Minibinder mutants against an Ostreidae aggregation factor-like protein

The target is the hemagglutinin/amebocyte aggregation factor-like protein from Ostreidae.

Target sequence: MEELAPLANLTQLPSASMIRKNGKPADNLMVDLREIHQMILFSMCLVLAFKDVLSFKNKWDGALNFSCRSPTEFIDAIVSFHHNHYEDRRYELHCGTALKQEKDINCHWTGYVNDFDHAVHYRCPGAGYINGMASYHHNAYEDRRHRFRCCGPRSLNYQYKECRWTGWVNNYDQPVVYFVPKGHVLRGVNSVHHNHYEDRRFQFEVCKLVKK

Starting binder sequence: MSKAEKEAQLEEDTEQTLNVFEQIIKQIKENGSFDEEKALILQKAMLQQYGKEAFLKALEKLKKKYQ

A model of the two together, with the target as the first chain:
Amino acid sequence: MEELAPLANLTQLPSASMIRKNGKPADNLMVDLREIHQMILFSMCLVLAFKDVLSFKNKWDGALNFSCRSPTEFIDAIVSFHHNHYEDRRYELHCGTALKQEKDINCHWTGYVNDFDHAVHYRCPGAGYINGMASYHHNAYEDRRHRFRCCGPRSLNYQYKECRWTGWVNNYDQPVVYFVPKGHVLRGVNSVHHNHYEDRRFQFEVCKLVKK
Amino acid sequence: MSKAEKEAQLEEDTEQTLNVFEQIIKQIKENGSFDEEKALILQKAMLQQYGKEAFLKALEKLKKKYQ
Repeated sequence: MEELAPLANLTQLPSASMIRKNGKPADNLMVDLREIHQMILFSMCLVLAFKDVLSFKNKWDGALNFSCRSPTEFIDAIVSFHHNHYEDRRYELHCGTALKQEKDINCHWTGYVNDFDHAVHYRCPGAGYINGMASYHHNAYEDRRHRFRCCGPRSLNYQYKECRWTGWVNNYDQPVVYFVPKGHVLRGVNSVHHNHYEDRRFQFEVCKLVKK
Repeated sequence: MSKAEKEAQLEEDTEQTLNVFEQIIKQIKENGSFDEEKALILQKAMLQQYGKEAFLKALEKLKKKYQ
């Protein structure tokens, strides 16, 4: 259910284009309010049309094993919630296009990049982007070990520009909500575990992938 | 669960839902637009995690805040 098509059912609603008039904001505050009102309207319509469908890629304490359907895709949104009873996280993951017309793409899974209670610090080598994420939970540690799938063009005509790490995108026990900015791909993940919270905070590395 | 415990859980879930909506608003401010495709995924996950009642209560608070 990682397909990107589910959004089509809700795109029939009036969009920001009716309100924004060609995207020419006269004031940052006015643009923000217009877009916020559009989000609220969208959310009201969603709740009316909501069908109870499983969206998370793992169950509490269960294994996560997710990859995008195509090697040309990368994980472009990461949503995660913590539950104090399970001392674990569930993940919802979305995929976007990294390379539109490249046919020769190499993909590989890493081994586990961290031990329990230890930091994750990983980035795909070369012009690689994160296309998948796997992990399992261990009750004795109340933590997860992680592996990543990296995909990238075999051609040496690509390079990364403007790579940057985010700050921490969540506090312990709080939701992770991260959307990779347009024009960027996801290259890396940092994460630290805290024994008191039995949870993790996350940082992400995003880069512009450009043809030389 | 008692009525008082259910009401306390609903209040906590409403606060968490509102926190996620505020994170969406932060991203609108940074990106200049609302991304409906990604918002759909997030909001479905929120509805599954916290429930419809918390979702609606959080939206009413947002409507008042951002009038």

All structures and binding changes here come from computer prediction, and none is measured in the lab.

What happens when the binder's Lys63, which rests against target Ile40 from helix 3, is mutated to Met?

Prediction: Computed affinity is about the same, and the starting design remains the template, the best design so far on which each mutant is built. Met63 also touches Ile40, suggesting that this contact needs no positive charge.

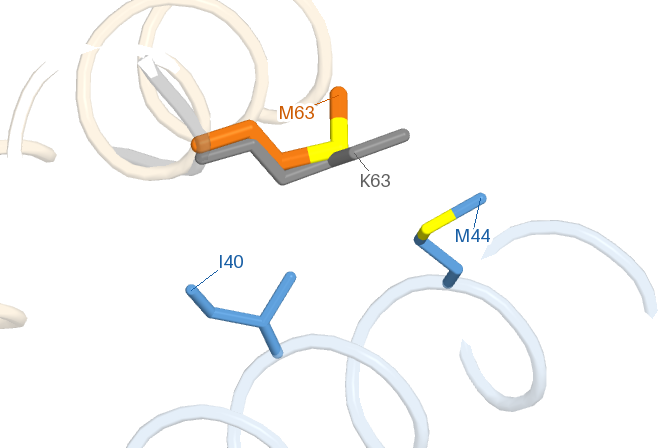
Lys63 to Met is shown near target Ile40 and Met44, with the old side chain gray, the new one orange and target residues blue. Dashes in these pictures mark polar contacts in a single prediction; the text counts only contacts that most of the models share.

What about Phe34 to Tyr with Leu59 to Ile? Binder Phe34, in a loop, touches target Met39 and Phe42, and its backbone hydrogen-bonds to Glu35. Leu59, in helix 3, meets target Ile40, Ser43 and Met44.

Prediction: The pair is computed to be neutral and is not kept. Tyr34 retains only target Met39, while Ile59 loses Ile40, so the lost contacts appear dispensable.

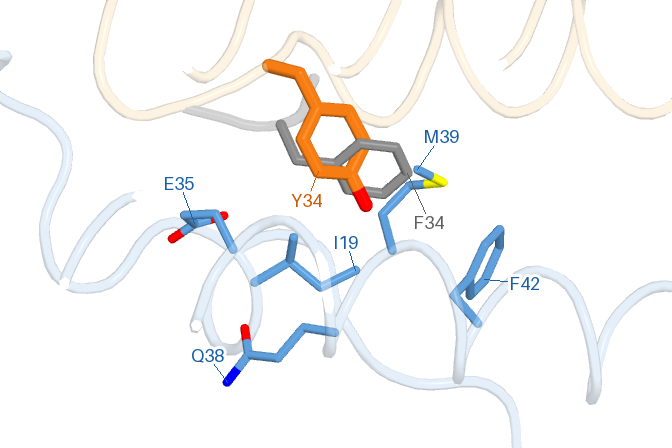
Phe34 to Tyr is shown with target Glu35, Met39 and Phe42.

How does Lys38 to Ile fare? This helix 2 lysine forms a salt bridge with target Asp76 and lies against Ala77 and Phe179.

Prediction: Modelled affinity hardly moves, and the template stays. Ile38 gives up the salt bridge but touches target Ala77, His94 and Phe179, so nonpolar packing may offset the lost charge pair.

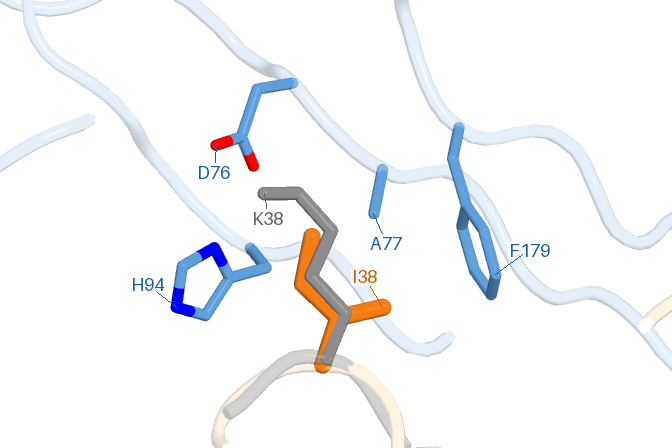
Lys38 to Ile is shown with target Asp76, Ala77, His94 and Phe179.

What follows from Phe21 to Met, which replaces a helix 1 ring lying against target Met39 and Ser43?

Prediction: Expected binding is similar, and the mutation is set aside. Met21 only grazes Met39, and binder Asn19 loses its hydrogen bond to target Gln174. The ring seems to contribute little.

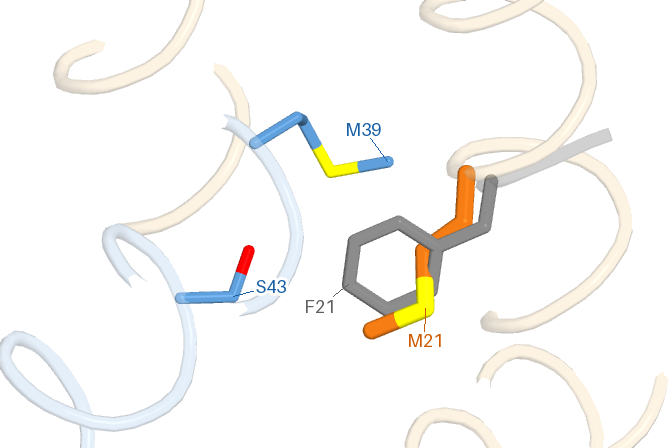
Phe21 to Met is shown beside target Met39 and Ser43.

What do Gln27 to Asn and Leu62 to Arg do together? Gln27, in helix 1, hydrogen-bonds to the backbone of target Val177 and touches Phe179. Leu62, in helix 3, contacts target Ile40.

Prediction: Predicted affinity is much higher, and this mutant becomes the template. Asn27 hydrogen-bonds to the backbone of both Val177 and Phe179 on a target strand and packs against Tyr178 and Phe179, while Arg62 makes no lasting contact. The binder shifts, its Gln16 bonding to the backbone of target Asp173 as helix 1 loses contacts with target Ile36, Met39 and Ser43. The shorter amide plausibly fits the strand's exposed backbone groups better, though neither mutation is tested alone.

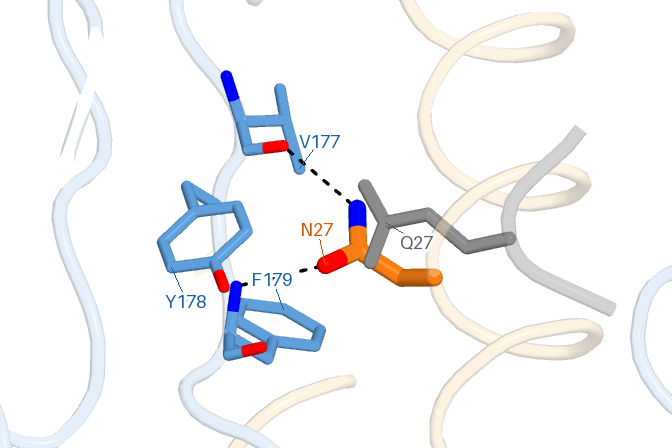
Gln27 to Asn is shown with target Val177, Tyr178 and Phe179.

What is the effect of Met46 to Ala, at a helix 2 position that leans on target Phe81?

Prediction: The mutation is computed to be unfavorable, so Met46 stays. Ala46 scarcely reaches Phe81, and the binder moves, losing the packing of its Asn19 against target Gln174 and Pro175. A long, flexible side chain may help seat helix 2 over the aromatic ring.

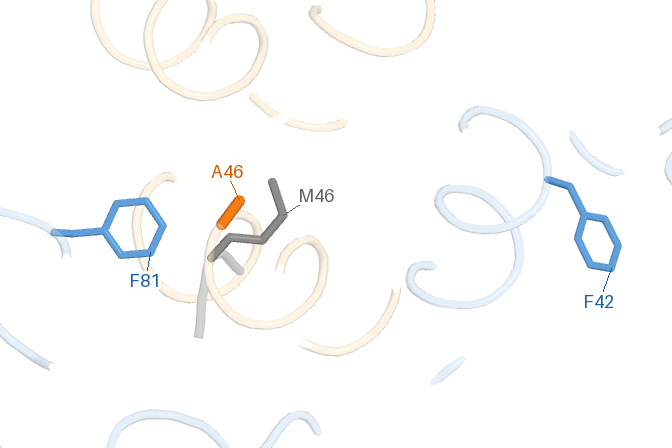
Met46 to Ala is shown with target Phe42 and Phe81.

What is the effect of Leu42 to Ala, at a helix 2 position that touches target Val79, Val177 and Phe179?

Prediction: The mutation is computed to be favorable and joins the template. Ala42 keeps only Phe179, but the binder resettles so that its Val20 reaches target Phe81 and its Lys38 hydrogen-bonds to the backbone of target Val180. Leucine may have been propping the binder away from these strands, in which case a smaller residue helps by letting its neighbors engage.

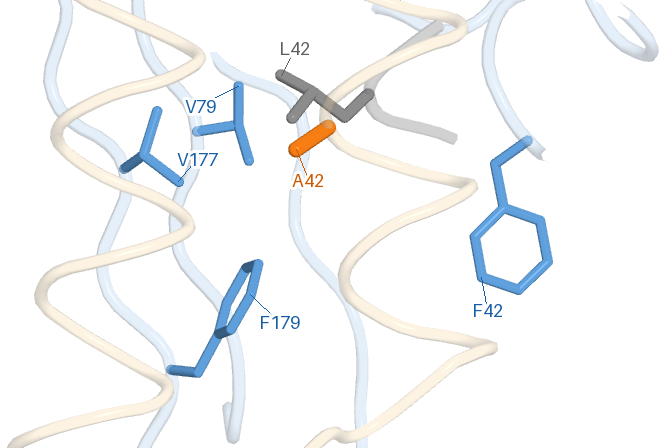
Leu42 to Ala is shown with target Val79, Val177 and Phe179.

How does the binder respond to Phe55 to Tyr with Arg62 to Leu? In helix 3, Phe55 now just brushes target Met44, and Arg62 has no regular partner.

Prediction: Computed affinity is essentially unchanged, and neither is adopted. Tyr55 hydrogen-bonds to the backbone of target Ser43 and touches Val47, while Leu62 regains target Ile40. Since restoring leucine has no evident cost here, Asn27 is the likelier source of the earlier large gain.

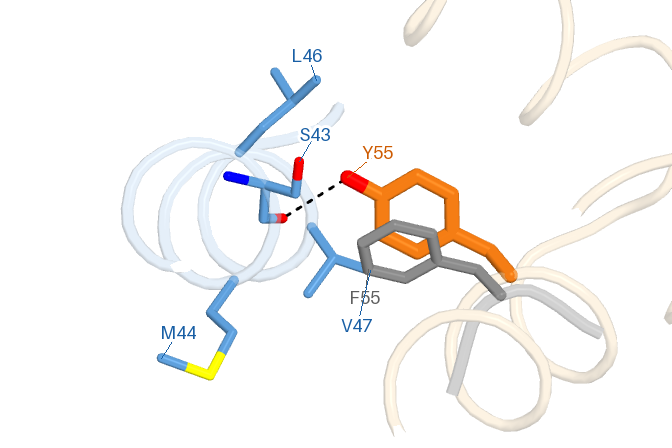
Phe55 to Tyr is shown with target Ser43, Met44 and Val47.

What comes of Ile28 to His with Met46 to Val? In this template, Ile28 in helix 1 lightly touches target Glu35, and Met46 only skims target Phe81.

Prediction: Predicted affinity is much lower, and the template stands. His28 contacts target Phe179 and Val46 meets Phe81, but the binder shifts and loses its hydrogen bonds to target Asp173 and Gln174. Histidine may draw helix 1 out of place, or the branched valine may suit helix 2 poorly; the two effects cannot be separated.

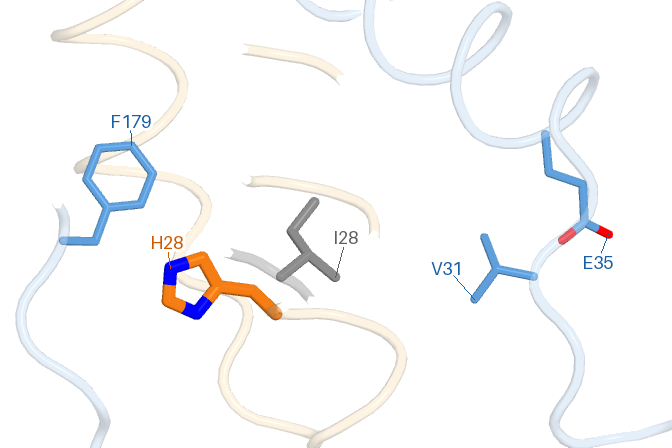
Ile28 to His is shown with target Val31, Glu35 and Phe179.

What if Phe55 to Tyr is paired with Gln16 to Met? Phe55 has only its light contact with target Met44, while Gln16, in helix 1, hydrogen-bonds to the backbone of target Asp173.

Prediction: Modelled binding stays level, and the pair is dropped. In a shifted pose, Met16 lies against target Gln174 and Tyr55 against target Met44 and Leu48. This packing may make up for the missing hydrogen bond.

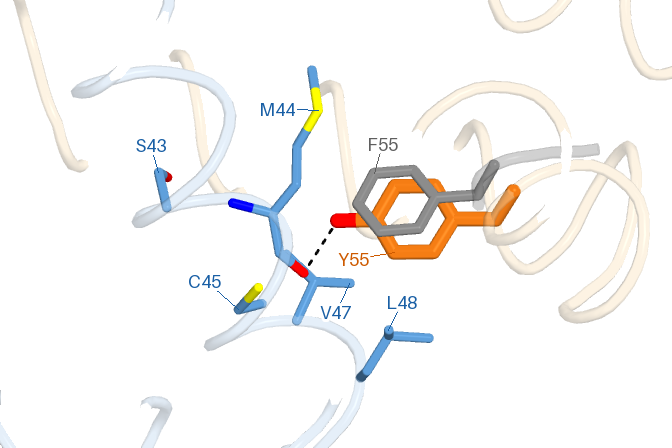
Phe55 to Tyr is shown with target Met44, Val47 and Leu48.

Does Ile28 to Thr with Leu59 to Tyr change anything? Ile28 sits just within reach of target Glu35, and Leu59 rests on target Ile40.

Prediction: The mutant is computed to bind about as well as the template, which is retained. Thr28 touches target Ile36, and Tyr59 meets target Leu41 and Met44. Both positions seem to allow some variation in size and polarity.

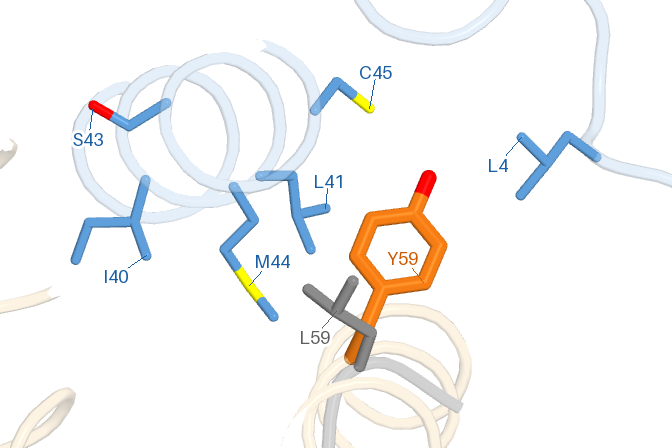
Leu59 to Tyr is shown with target Ile40, Leu41 and Met44.

How do Phe21 to Tyr and Leu40 to Tyr fare together? Phe21 no longer has a consistent target contact, and Leu40, in helix 2, touches target Leu46.

Prediction: Expected affinity is comparable, so neither is carried forward. The pose shifts, with Tyr21 on target Ile40 and Met44, and Tyr40 on target Val47 and Phe50. Covering more of this hydrophobic stretch apparently brings little by itself.

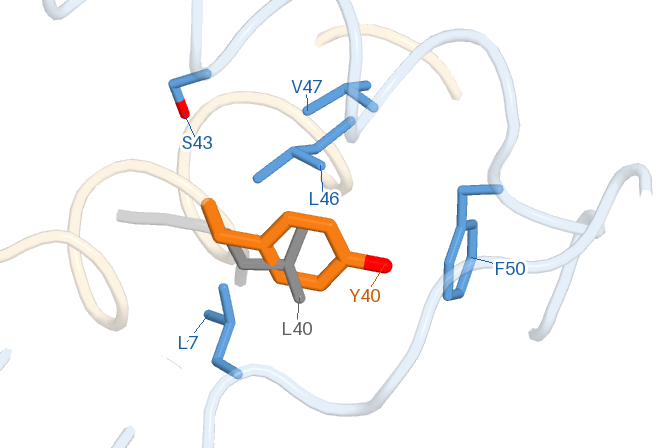
Leu40 to Tyr is shown with target Leu46, Val47 and Phe50.

What does Asn31 to Tyr do? This helix 1 asparagine hydrogen-bonds to the backbone of target Phe179 and touches Pro181.

Prediction: Predicted affinity is lower, and Asn31 is kept. Tyr31 packs against target Tyr178 but loses both original contacts. As at position 27, a short amide probably suits the exposed backbone, and ring packing seems a poor substitute.

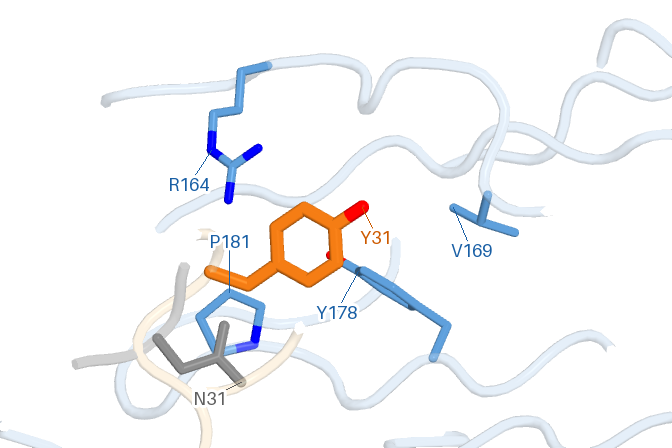
Asn31 to Tyr is shown near target Tyr178 and Pro181, with the old binder laid onto the new pose.

What results from Leu47 to Val with Leu56 to Glu? Binder Leu47, in helix 2, contacts target Val47, whereas Leu56, in helix 3, has no stable target contact.

Prediction: The combination is computed to be neutral, leaving the template as it is. The new valine only brushes target Val47, and Glu56 stays clear of the target, suggesting that both sites are peripheral.

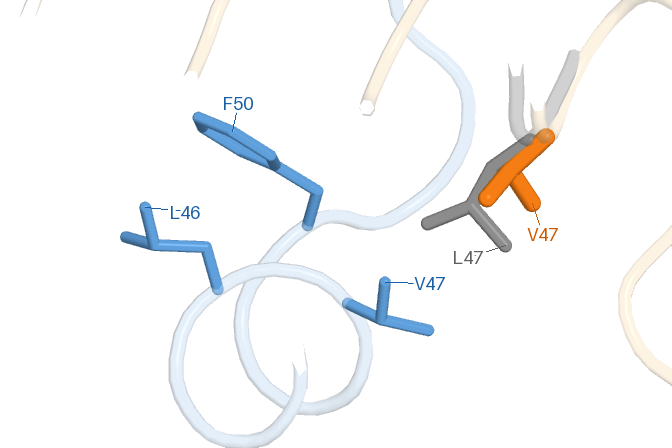
Leu47 to Val is shown with target Leu46, Val47 and Phe50.

What happens with Gln48 to Tyr? From helix 2, Gln48 hydrogen-bonds to both the backbone and side chain of target Ser55 and lies against Phe56.

Prediction: The mutation is computed to be strongly unfavorable and is discarded. Tyr48 touches target Leu54, Phe56 and Phe81, but the bonds to Ser55 vanish, as do those from binder Asn31 to target Phe179 and binder Glu37 to target His94. Glutamine's amide offers separate donor and acceptor groups, an arrangement the bulky ring likely cannot reproduce at this loop.

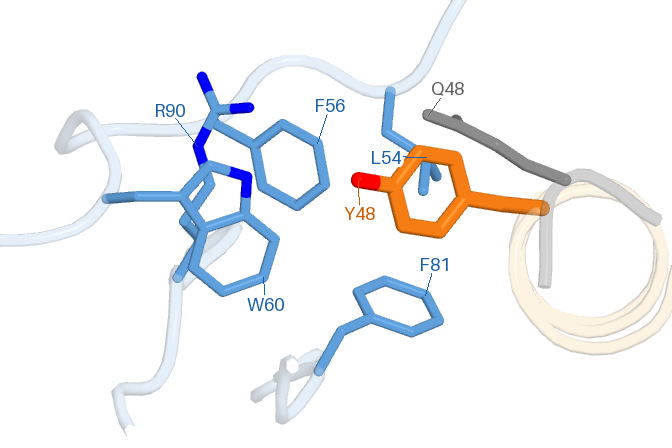
Gln48 to Tyr is shown near target Leu54, Phe56 and Phe81, with the old binder laid onto the new pose.

What about Ile25 to Phe with Gln43 to Tyr? Ile25, in helix 1, touches target Ile36, and Gln43, in helix 2, hydrogen-bonds to target Ser43.

Prediction: Modelled affinity is much the same, and the template is unchanged. Phe25 covers target Leu33 and Ile36, while Tyr43 trades the hydrogen bond for packing against target Ile40, Ser43 and Met44. This helical surface appears to accommodate rings without rewarding them.

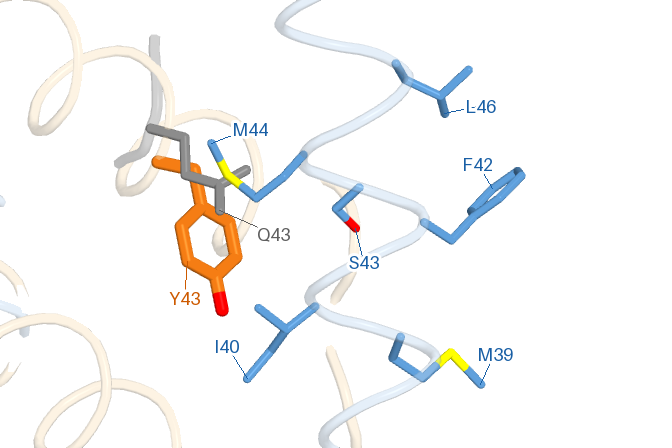
Gln43 to Tyr is shown with target Ile40, Ser43 and Met44.

The best design overall carries Gln27 to Asn, Leu42 to Ala and Leu62 to Arg. Its predicted affinity is much higher than that of the starting design, and its interface is modelled with confidence.

Final binder sequence: MSKAEKEAQLEEDTEQTLNVFEQIIKNIKENGSFDEEKALIAQKAMLQQYGKEAFLKALEKRKKKYQ

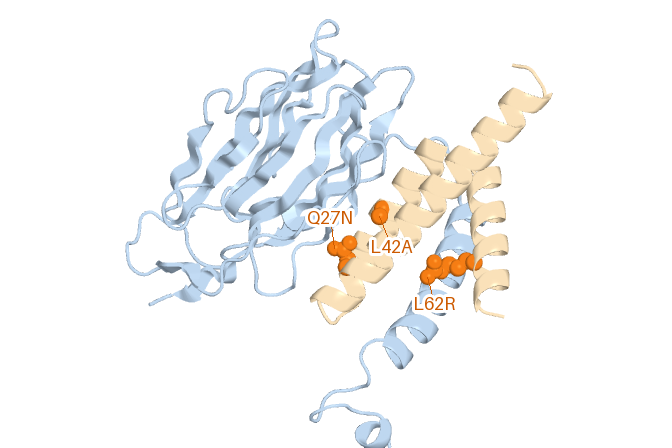
The final complex is shown with the target pale blue, the binder pale orange and the side chains that differ from the start as orange spheres.

What does this target want from a binder? The predictions favor amide side chains that meet its exposed backbone: Asn27 and Asn31 along target Val177 to Phe179, supported by binder Gln23, and Gln48 at target Ser55. They also favor a small residue at binder position 42, beside target Phe179, and methionine over alanine at position 46, near target Phe81.

Binder positions facing the target's helical stretch, including 21, 25, 40, 43, 55 and 59, tolerate the substitutions tried, but extra aromatic bulk there brings no computed gain. The predictions argue against replacing the amides at 31 or 48 with tyrosine, trimming Met46 to Ala, or combining His28 with Val46.